# Fitting a minibinder to an Rpn family nuclease

A methionine lies in a helical stretch of the target, with leucine, isoleucine and valine close by, and the starting binder gathers its own nonpolar side chains around it. The target is an Rpn family recombination-promoting nuclease/putative transposase from Limosilactobacillus ingluviei, and the sequence used here may be a single domain of it. The binder has 63 residues and four helices.

Target sequence: MTTSLAQFQATTRQLWQAWQAKTITSDLIFEMVMQNPTLCTELVQRALPELEVGPLHLVNPQQDVHSALLARAVRYDIYAQDAAGRTFVLEMQVKDERDLAERIRYYQGMMDQLLLRSGDSYRQLATFPTYVIFFCQFDYYGRGWARYRFEDREITDPLMTAHNGQHSVIFNAKASD

Starting binder sequence: MSKKEKVKKELYKSIEELKDDKEFKKFMKENHGIDEEIVDKIFKNPDEVVEIGVELLQFLILD

Predicted starting complex, target first:
Amino acid sequence: MTTSLAQFQATTRQLWQAWQAKTITSDLIFEMVMQNPTLCTELVQRALPELEVGPLHLVNPQQDVHSALLARAVRYDIYAQDAAGRTFVLEMQVKDERDLAERIRYYQGMMDQLLLRSGDSYRQLATFPTYVIFFCQFDYYGRGWARYRFEDREITDPLMTAHNGQHSVIFNAKASD
Amino acid sequence: MSKKEKVKKELYKSIEELKDDKEFKKFMKENHGIDEEIVDKIFKNPDEVVEIGVELLQFLILD
Repeated sequence: MTTSLAQFQATTRQLWQAWQAKTITSDLIFEMVMQNPTLCTELVQRALPELEVGPLHLVNPQQDVHSALLARAVRYDIYAQDAAGRTFVLEMQVKDERDLAERIRYYQGMMDQLLLRSGDSYRQLATFPTYVIFFCQFDYYGRGWARYRFEDREITDPLMTAHNGQHSVIFNAKASD
Repeated sequence: MSKKEKVKKELYKSIEELKDDKEFKKFMKENHGIDEEIVDKIFKNPDEVVEIGVELLQFLILD
């Protein structure tokens, strides 16, 4: 089969269009997965092998989360809980906007706004540990690891956790695995 | 059933549940800028969607 310059250029445009279609399809598939409780549970279980994650119940607030009139609103892709009360927010990031650490911090604060109401005891947060989980197509922390997990720890003795129930998990799709 | 077959089964199930779900399509437009007609076009080829999905979700099927 003979390839002309025009056919080569048409093939290049087809590959670019297929790449764009695959990007749109991957966004769609990640959202499909996050809306499917079975696949979402498997994603969380794979991201946190140290937990025994039961079936997740998708709790999908219809409105943006607001903490104050002028505060930045948050809309989660997925907001889910398991039977133990663990609360999960799952997000996909294709492009590194260079704000992941700040976004995780802000998401954790807004999750607490959903978990406590006026008059509730702060001890109720102990029943609802929070996991902010990001699936990234980039290695934000740059260590080449497939997974990064953060929680508050005592600075002098890093084996000592703060036990405040806040967890952050970042999955790096660029890691070899 | 292998892990790969389980993922395929769930992806096919998700396509069938979401292809007529107006709230999901509204979400895709508002949050990802993907128009409903594009979602409809992609879902008309479910075998290709599942094939791409298995590739993108390889960490679910690894041992």

Nothing here has been measured at the bench; all structures and effects on binding are a model's predictions. Each trial alters the parent sequence, meaning the best design so far, and is judged against it. Target residues are always labelled as such, and all others belong to the binder.

## The tail and the helical core

Trial 1 makes the change L62K in the C-terminal tail, and the predicted binding call is a gain. Leucine contributes only a backbone hydrogen bond to target R46. Lysine keeps that bond and adds hydrogen bonds to the backbone of target A173 and A175, while F59 settles against target A173. A long side chain ending in an amino group plausibly suits this loop's carbonyl oxygens. L62K is carried forward.

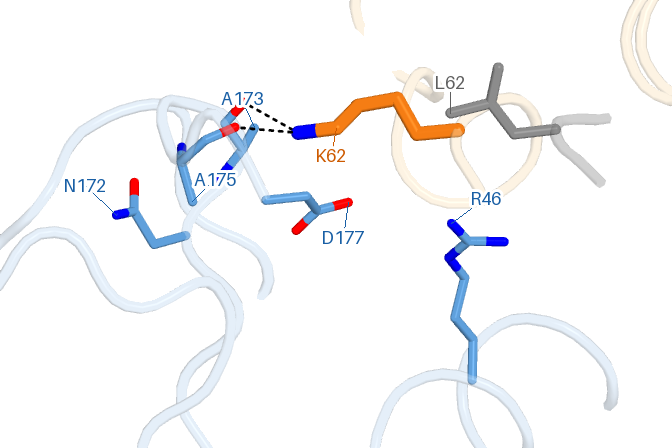
L62K beside target R46, A173 and A175, with the old side chain in gray, the new one in orange and target residues in blue. Dashes in these pictures mark polar contacts in a single prediction; a bond that most other predictions lack is treated as absent in the text.

Trial 2 tests I61V, one position earlier, and computed affinity shows no real departure from the parent sequence. Neither side chain holds a steady contact with the target in this pose, so removing a methyl group appears to matter little. I61 stays.

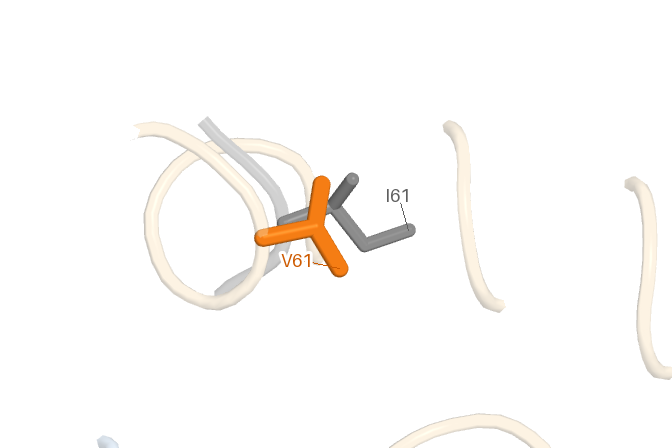
I61V, with no target residue near enough to be drawn.

In trial 3, the sequence containing V49T is predicted to bind about as tightly as before. On helix 4, valine touches target I29 and M32. Threonine, similar in shape but more polar, keeps only the first contact, and S14 also leaves target M32. These losses seem tolerable, but the change is not kept.

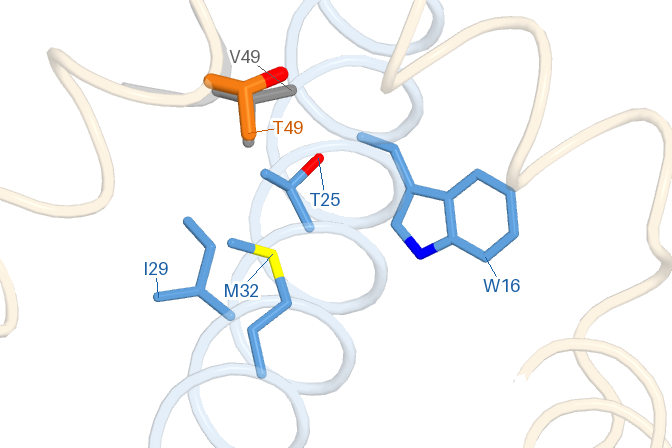
V49T with target T25, I29 and M32.

Trial 4 places L18N in helix 1, and the modelled binding call is neutral. Leucine rests against target M32, whereas asparagine only grazes it, and F59 loses its contact with target A173. Position 18 apparently supplies little of the grip on the methionine. The parent sequence stands.

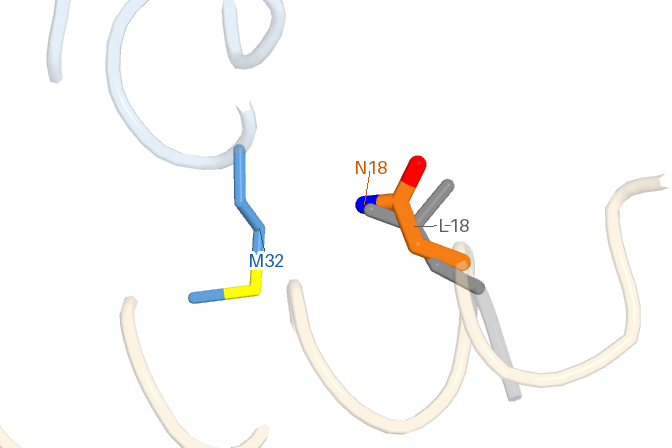
L18N beside target M32.

Trial 5 makes K44N in helix 3, and expected affinity is level with the parent sequence. Neither residue engages the target steadily. Elsewhere, Q58 gains a hydrogen bond to the backbone of target A173 and F27 leaves target Q62, with no evident net effect. K44 stays.

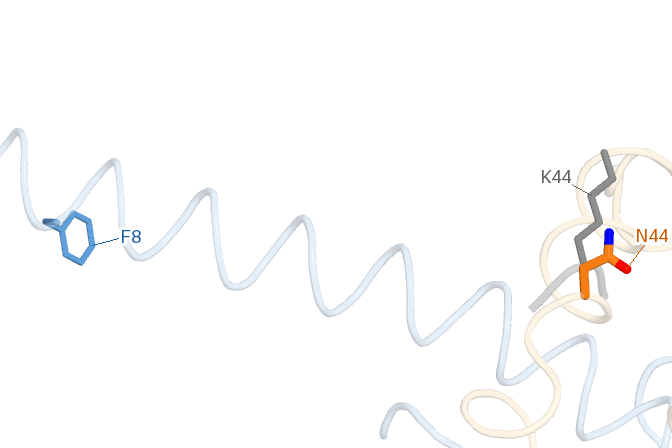
K44N near target F8.

In trial 6, the sequence containing K41F, I52L and F59E binds with much the same predicted tightness. F41 finds target T12, where lysine had no steady partner. L52 keeps target I29 and trades target T25 for target W19. Glutamate at 59 gives up the phenylalanine's packing against target M92, F135 and F171 and hardly reaches target A173. Gains may offset losses, but the trial cannot separate them. None of the changes is kept.

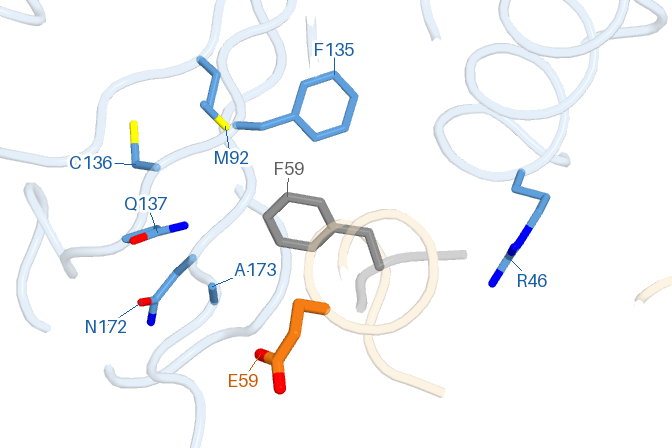
F59E with target R46, M92, F135 and A173.

Trial 7 tries K62R, and the computed binding call is no change. Arginine retains the backbone hydrogen bond to target R46 but loses lysine's bonds to target A173 and A175. Those bonds therefore seem an incomplete explanation of trial 1: the positive charge or polarity that both residues share may also count. K62 remains.

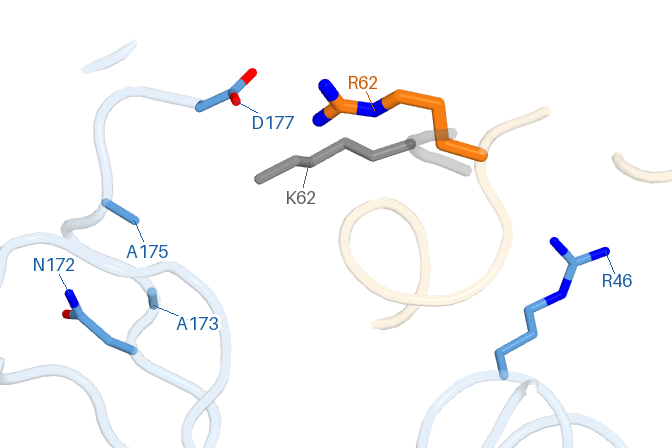
K62R with target R46, A173, A175 and D177.

Trial 8 puts M28Y in helix 2, and predicted affinity stays close to that of the parent sequence. Tyrosine lies against target L28 and E31 as methionine does, adding a hydrogen bond to the backbone of target L28, while F59 loses target A173. A new hydrogen bond often just replaces one made with water, which may be the case here. M28 is retained.

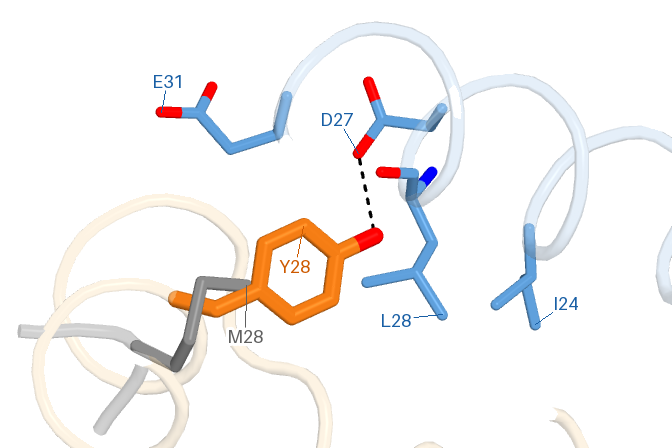
M28Y with target I24, D27, L28 and E31.

In trial 9, the sequence containing F24E, N31F and L56M is predicted to bind more loosely. In the parent sequence, F24 covers target L28, E31 and Q35, N31 hydrogen-bonds to target R75, and L56 lies against target W19, S26 and I29. The variant cannot be placed reliably, so its contacts are unknown. Putting an acid beside target E31 is a plausible cause, but no single change can be blamed. All three are dropped.

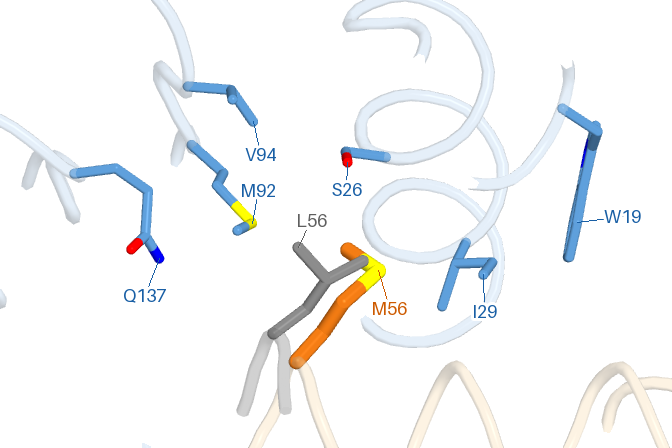
L56M with target W19, S26, I29 and Q137.

## Around target R46

Trial 10 combines K41F, I61V and D63Q, and the predicted binding call is a gain. The binder shifts, and V61 now nestles against target R46, F135 and F171, where isoleucine had no steady contact. F41 touches target L5, and Q63, like the aspartate before it, only brushes target D177. L60 gains target F30, while S14 loses its hydrogen bond to target N36.

I61V was neutral alone, and K41F belonged to a neutral combination. Removing a negative charge near target D177 may let the tail seat its valine on the aromatic patch, although this trial does not isolate that effect. All three changes enter the parent sequence.

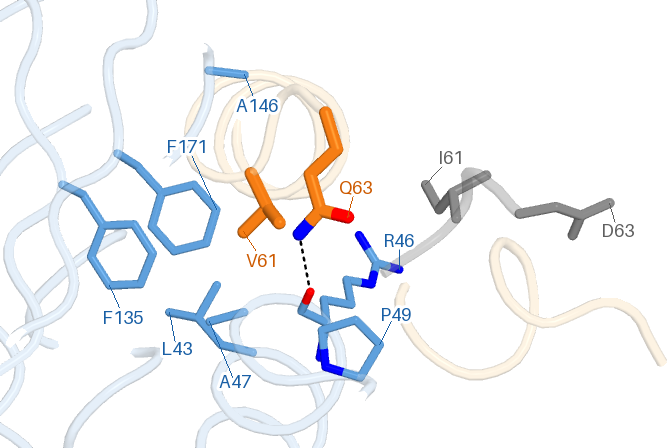
I61V and D63Q with target R46, A47, F135 and F171, the old binder laid onto the new pose.

Trial 11 makes E37L, L57W and K62I, and modelled affinity declines from the parent sequence. In a shifted pose, tryptophan keeps leucine's contacts with target V33 and L43 and spreads onto target M34, L39 and E42. However, I62 loses the bonds to target A173 and A175, position 37 loses target L5, and V61 leaves target F171. Either the bulky ring or the loss of lysine could unsettle the tail, so wider contact need not mean a better fit. The changes are discarded.

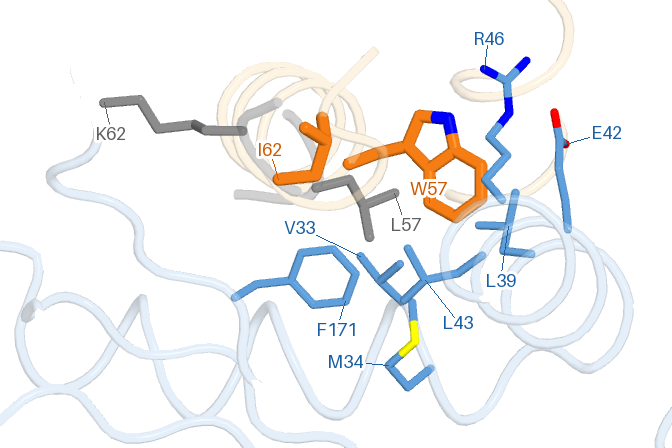
L57W and K62I with target V33, L39, L43, R46 and F171.

In trial 12, the sequence containing V7D is predicted to bind far more loosely. Valine in helix 1 rests against target E42. Aspartate instead forms a salt bridge with target R46, but the binder moves, K3 comes near that same positive arginine, and L60 and V61 lose target F30 and F171 respectively. An acid beside target E42 is probably repelled, and the salt bridge seems poor compensation for the lost packing. V7 stays.

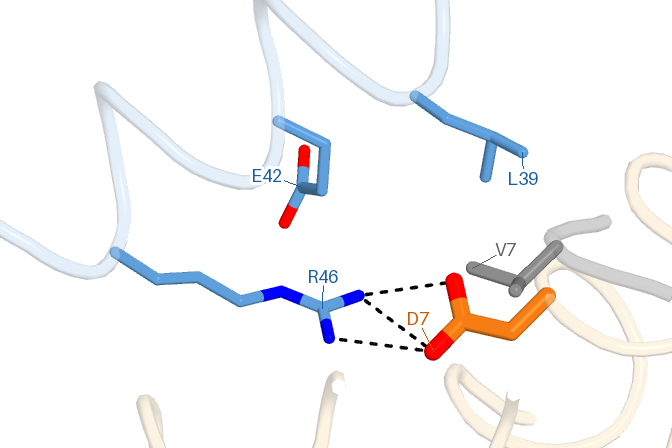
V7D with target L39, E42 and R46.

## Helix 4 opposite target I29

Trial 13 introduces G53L, and the computed binding call is a large loss. Glycine only just reaches target I29, and the leucine variant yields no dependable binding arrangement. A likely reading is that the absence of a side chain lets helix 4 lie close to the target, leaving no room for a branched residue. G53 is retained.

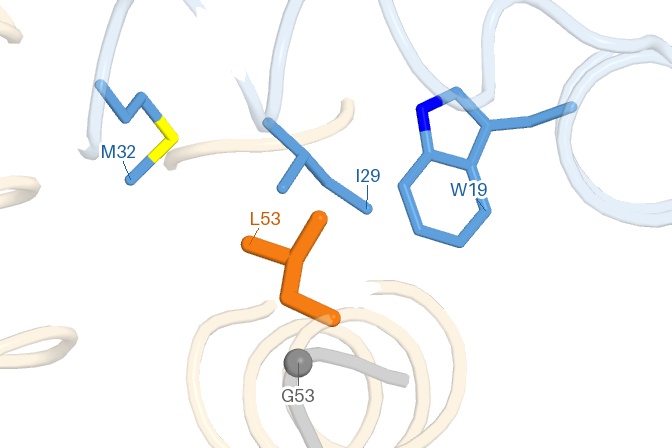
G53L with target W19, I29 and M32.

Trial 14 tries G53M, and predicted affinity falls far below that of the parent sequence. Again the model cannot settle on a placement. Methionine is unbranched and flexible, so the trouble appears to be bulk itself. A position with almost no contacts can still be tightly constrained, and glycine stays.

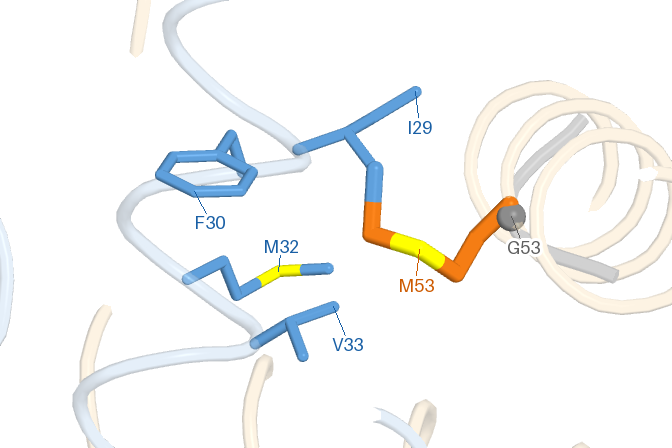
G53M with target I29, F30, M32 and V33.

## Helix 1 and the flanks of the interface

In trial 15, the sequence containing E10I, M28I and I38M is expected to bind more loosely. Isoleucine at 10 keeps target L39 but loses glutamate's hydrogen bond to target N36 and its contact with target T38. I28 holds target L28 but not target E31, and position 38 leaves target F8. As the binder shifts, L11, I15 and F24 lose target L39, M32 and L28 respectively. The cost may be spread across the interface, and none of the changes is adopted.

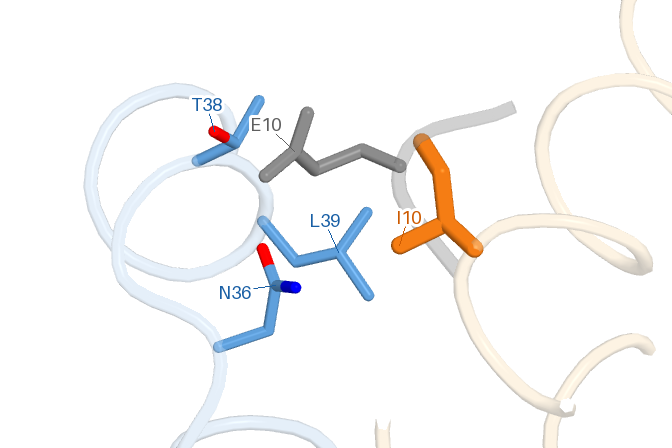
E10I with target N36, T38 and L39.

Trial 16 makes S14L, and the modelled binding call is a loss. Leucine keeps serine's contact with target M32 and adds target N36. Yet E10 leaves target T38, L11 leaves target L39, and K3 approaches the like charge of target R46. The larger side chain may wedge helix 1 away from its partners. S14 remains.

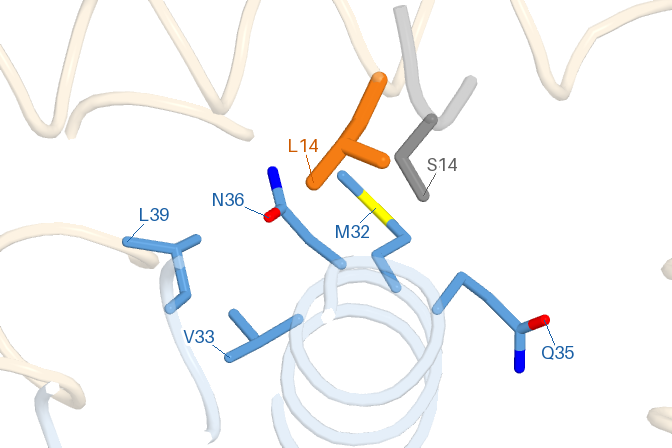
S14L with target M32, N36 and L39.

Trial 17 combines I42V, V61I and Q63D, and computed affinity declines from the parent sequence. V42 keeps target L28 and adds target W19. The other changes restore the original residues at 61 and 63: in a shifted pose, D63 forms a salt bridge with target R46, while I61 loses valine's hold on target R46, F135 and F171. As in trial 12, a salt bridge to this arginine accompanies poorer tail packing, though the changes are not separated here. The parent sequence stands.

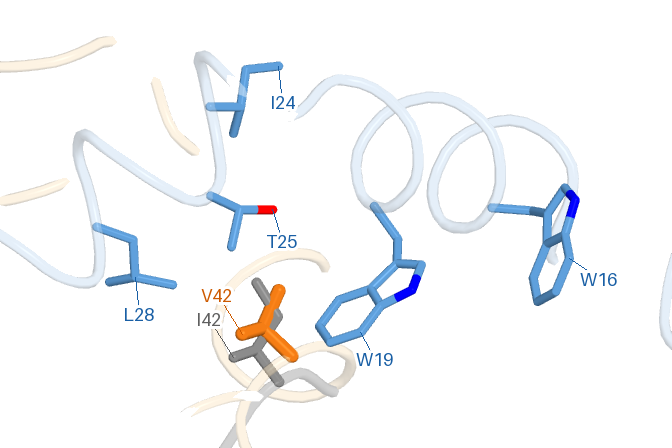
I42V with target W19, T25 and L28.

In trial 18, the sequence containing K6M is predicted to bind far more tightly. Lysine has no steady partner, whereas methionine lies across target T38 and E42. Nearby, V7 gains target L39 and S14 recovers its hydrogen bond to target N36, although L56 loses target F30. Even polar residues offer carbon surfaces, and a flexible nonpolar side chain probably uses these to seat helix 1. K6M is carried forward.

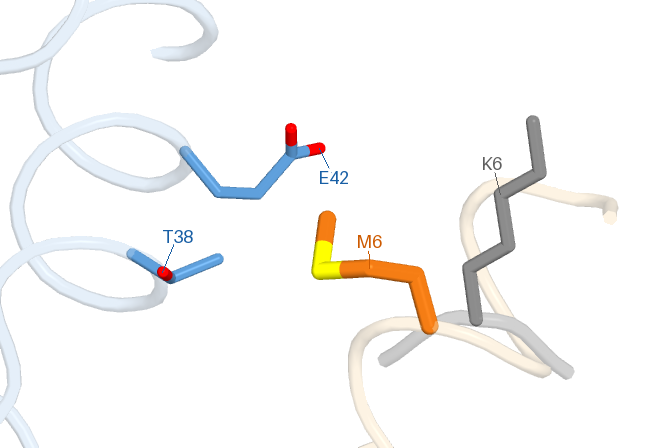
K6M beside target T38 and E42.

Trial 19 makes V61I alone, and the predicted binding call is a large loss. Valine fits among target R46, A47, F135 and F171, but isoleucine holds none of them. F59 moves onto target F135, and V7 and L11 both lose target L39. The same pair of residues was interchangeable in trial 2, which suggests that one extra methyl group becomes costly once the tail occupies this pocket. V61 is retained.

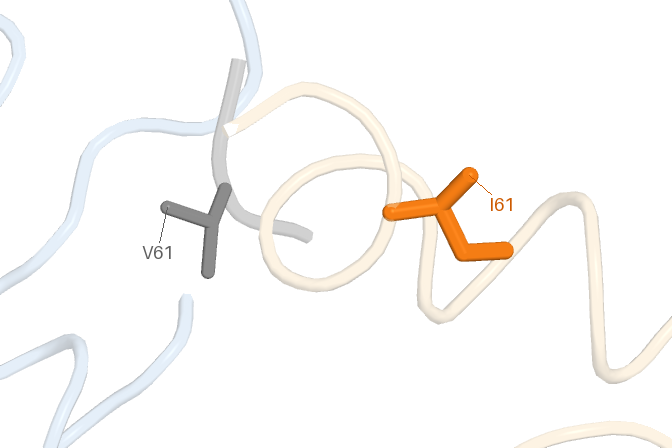
V61I, with the old binder laid onto the new pose and no target residue near enough to be drawn.

## The interface as a whole

The best design is that of trial 18, carrying K6M, K41F, I61V, L62K and D63Q. It is predicted to bind far better than the starting design, and its interface is modelled with confidence.

Final binder sequence: MSKKEMVKKELYKSIEELKDDKEFKKFMKENHGIDEEIVDFIFKNPDEVVEIGVELLQFLVKQ

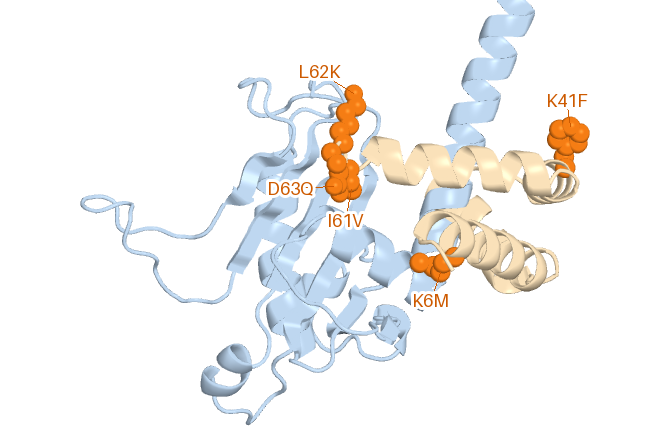
The final complex, with the target in pale blue, the binder in pale orange and side chains that differ from the start as orange spheres.

The predictions favor a nonpolar core over target L28, I29 and M32, supplied by I15, F24, M28, F43, L56 and their neighbors, with glycine at 53 where larger residues seem not to fit. Along helix 1, they favor methionine at 6 against target T38 and E42, valine at 7 against target L39, and polar partners for target N36 in E10 and a small S14. In the tail, they favor valine at 61 against target F135 and F171, a positive side chain at 62 beside the loop holding target A173 and A175, and possibly a neutral residue at 63. The contribution of F41, which has no steady contact in the final complex, remains unresolved.

The substitutions tried singly at 18, 28, 44 and 49 make little predicted difference. The changes to avoid, according to the predictions, are bulk at 53 or 14, an acid at 7, and isoleucine at 61 once the tail is seated, along with salt bridges to target R46 that come at the expense of nonpolar packing.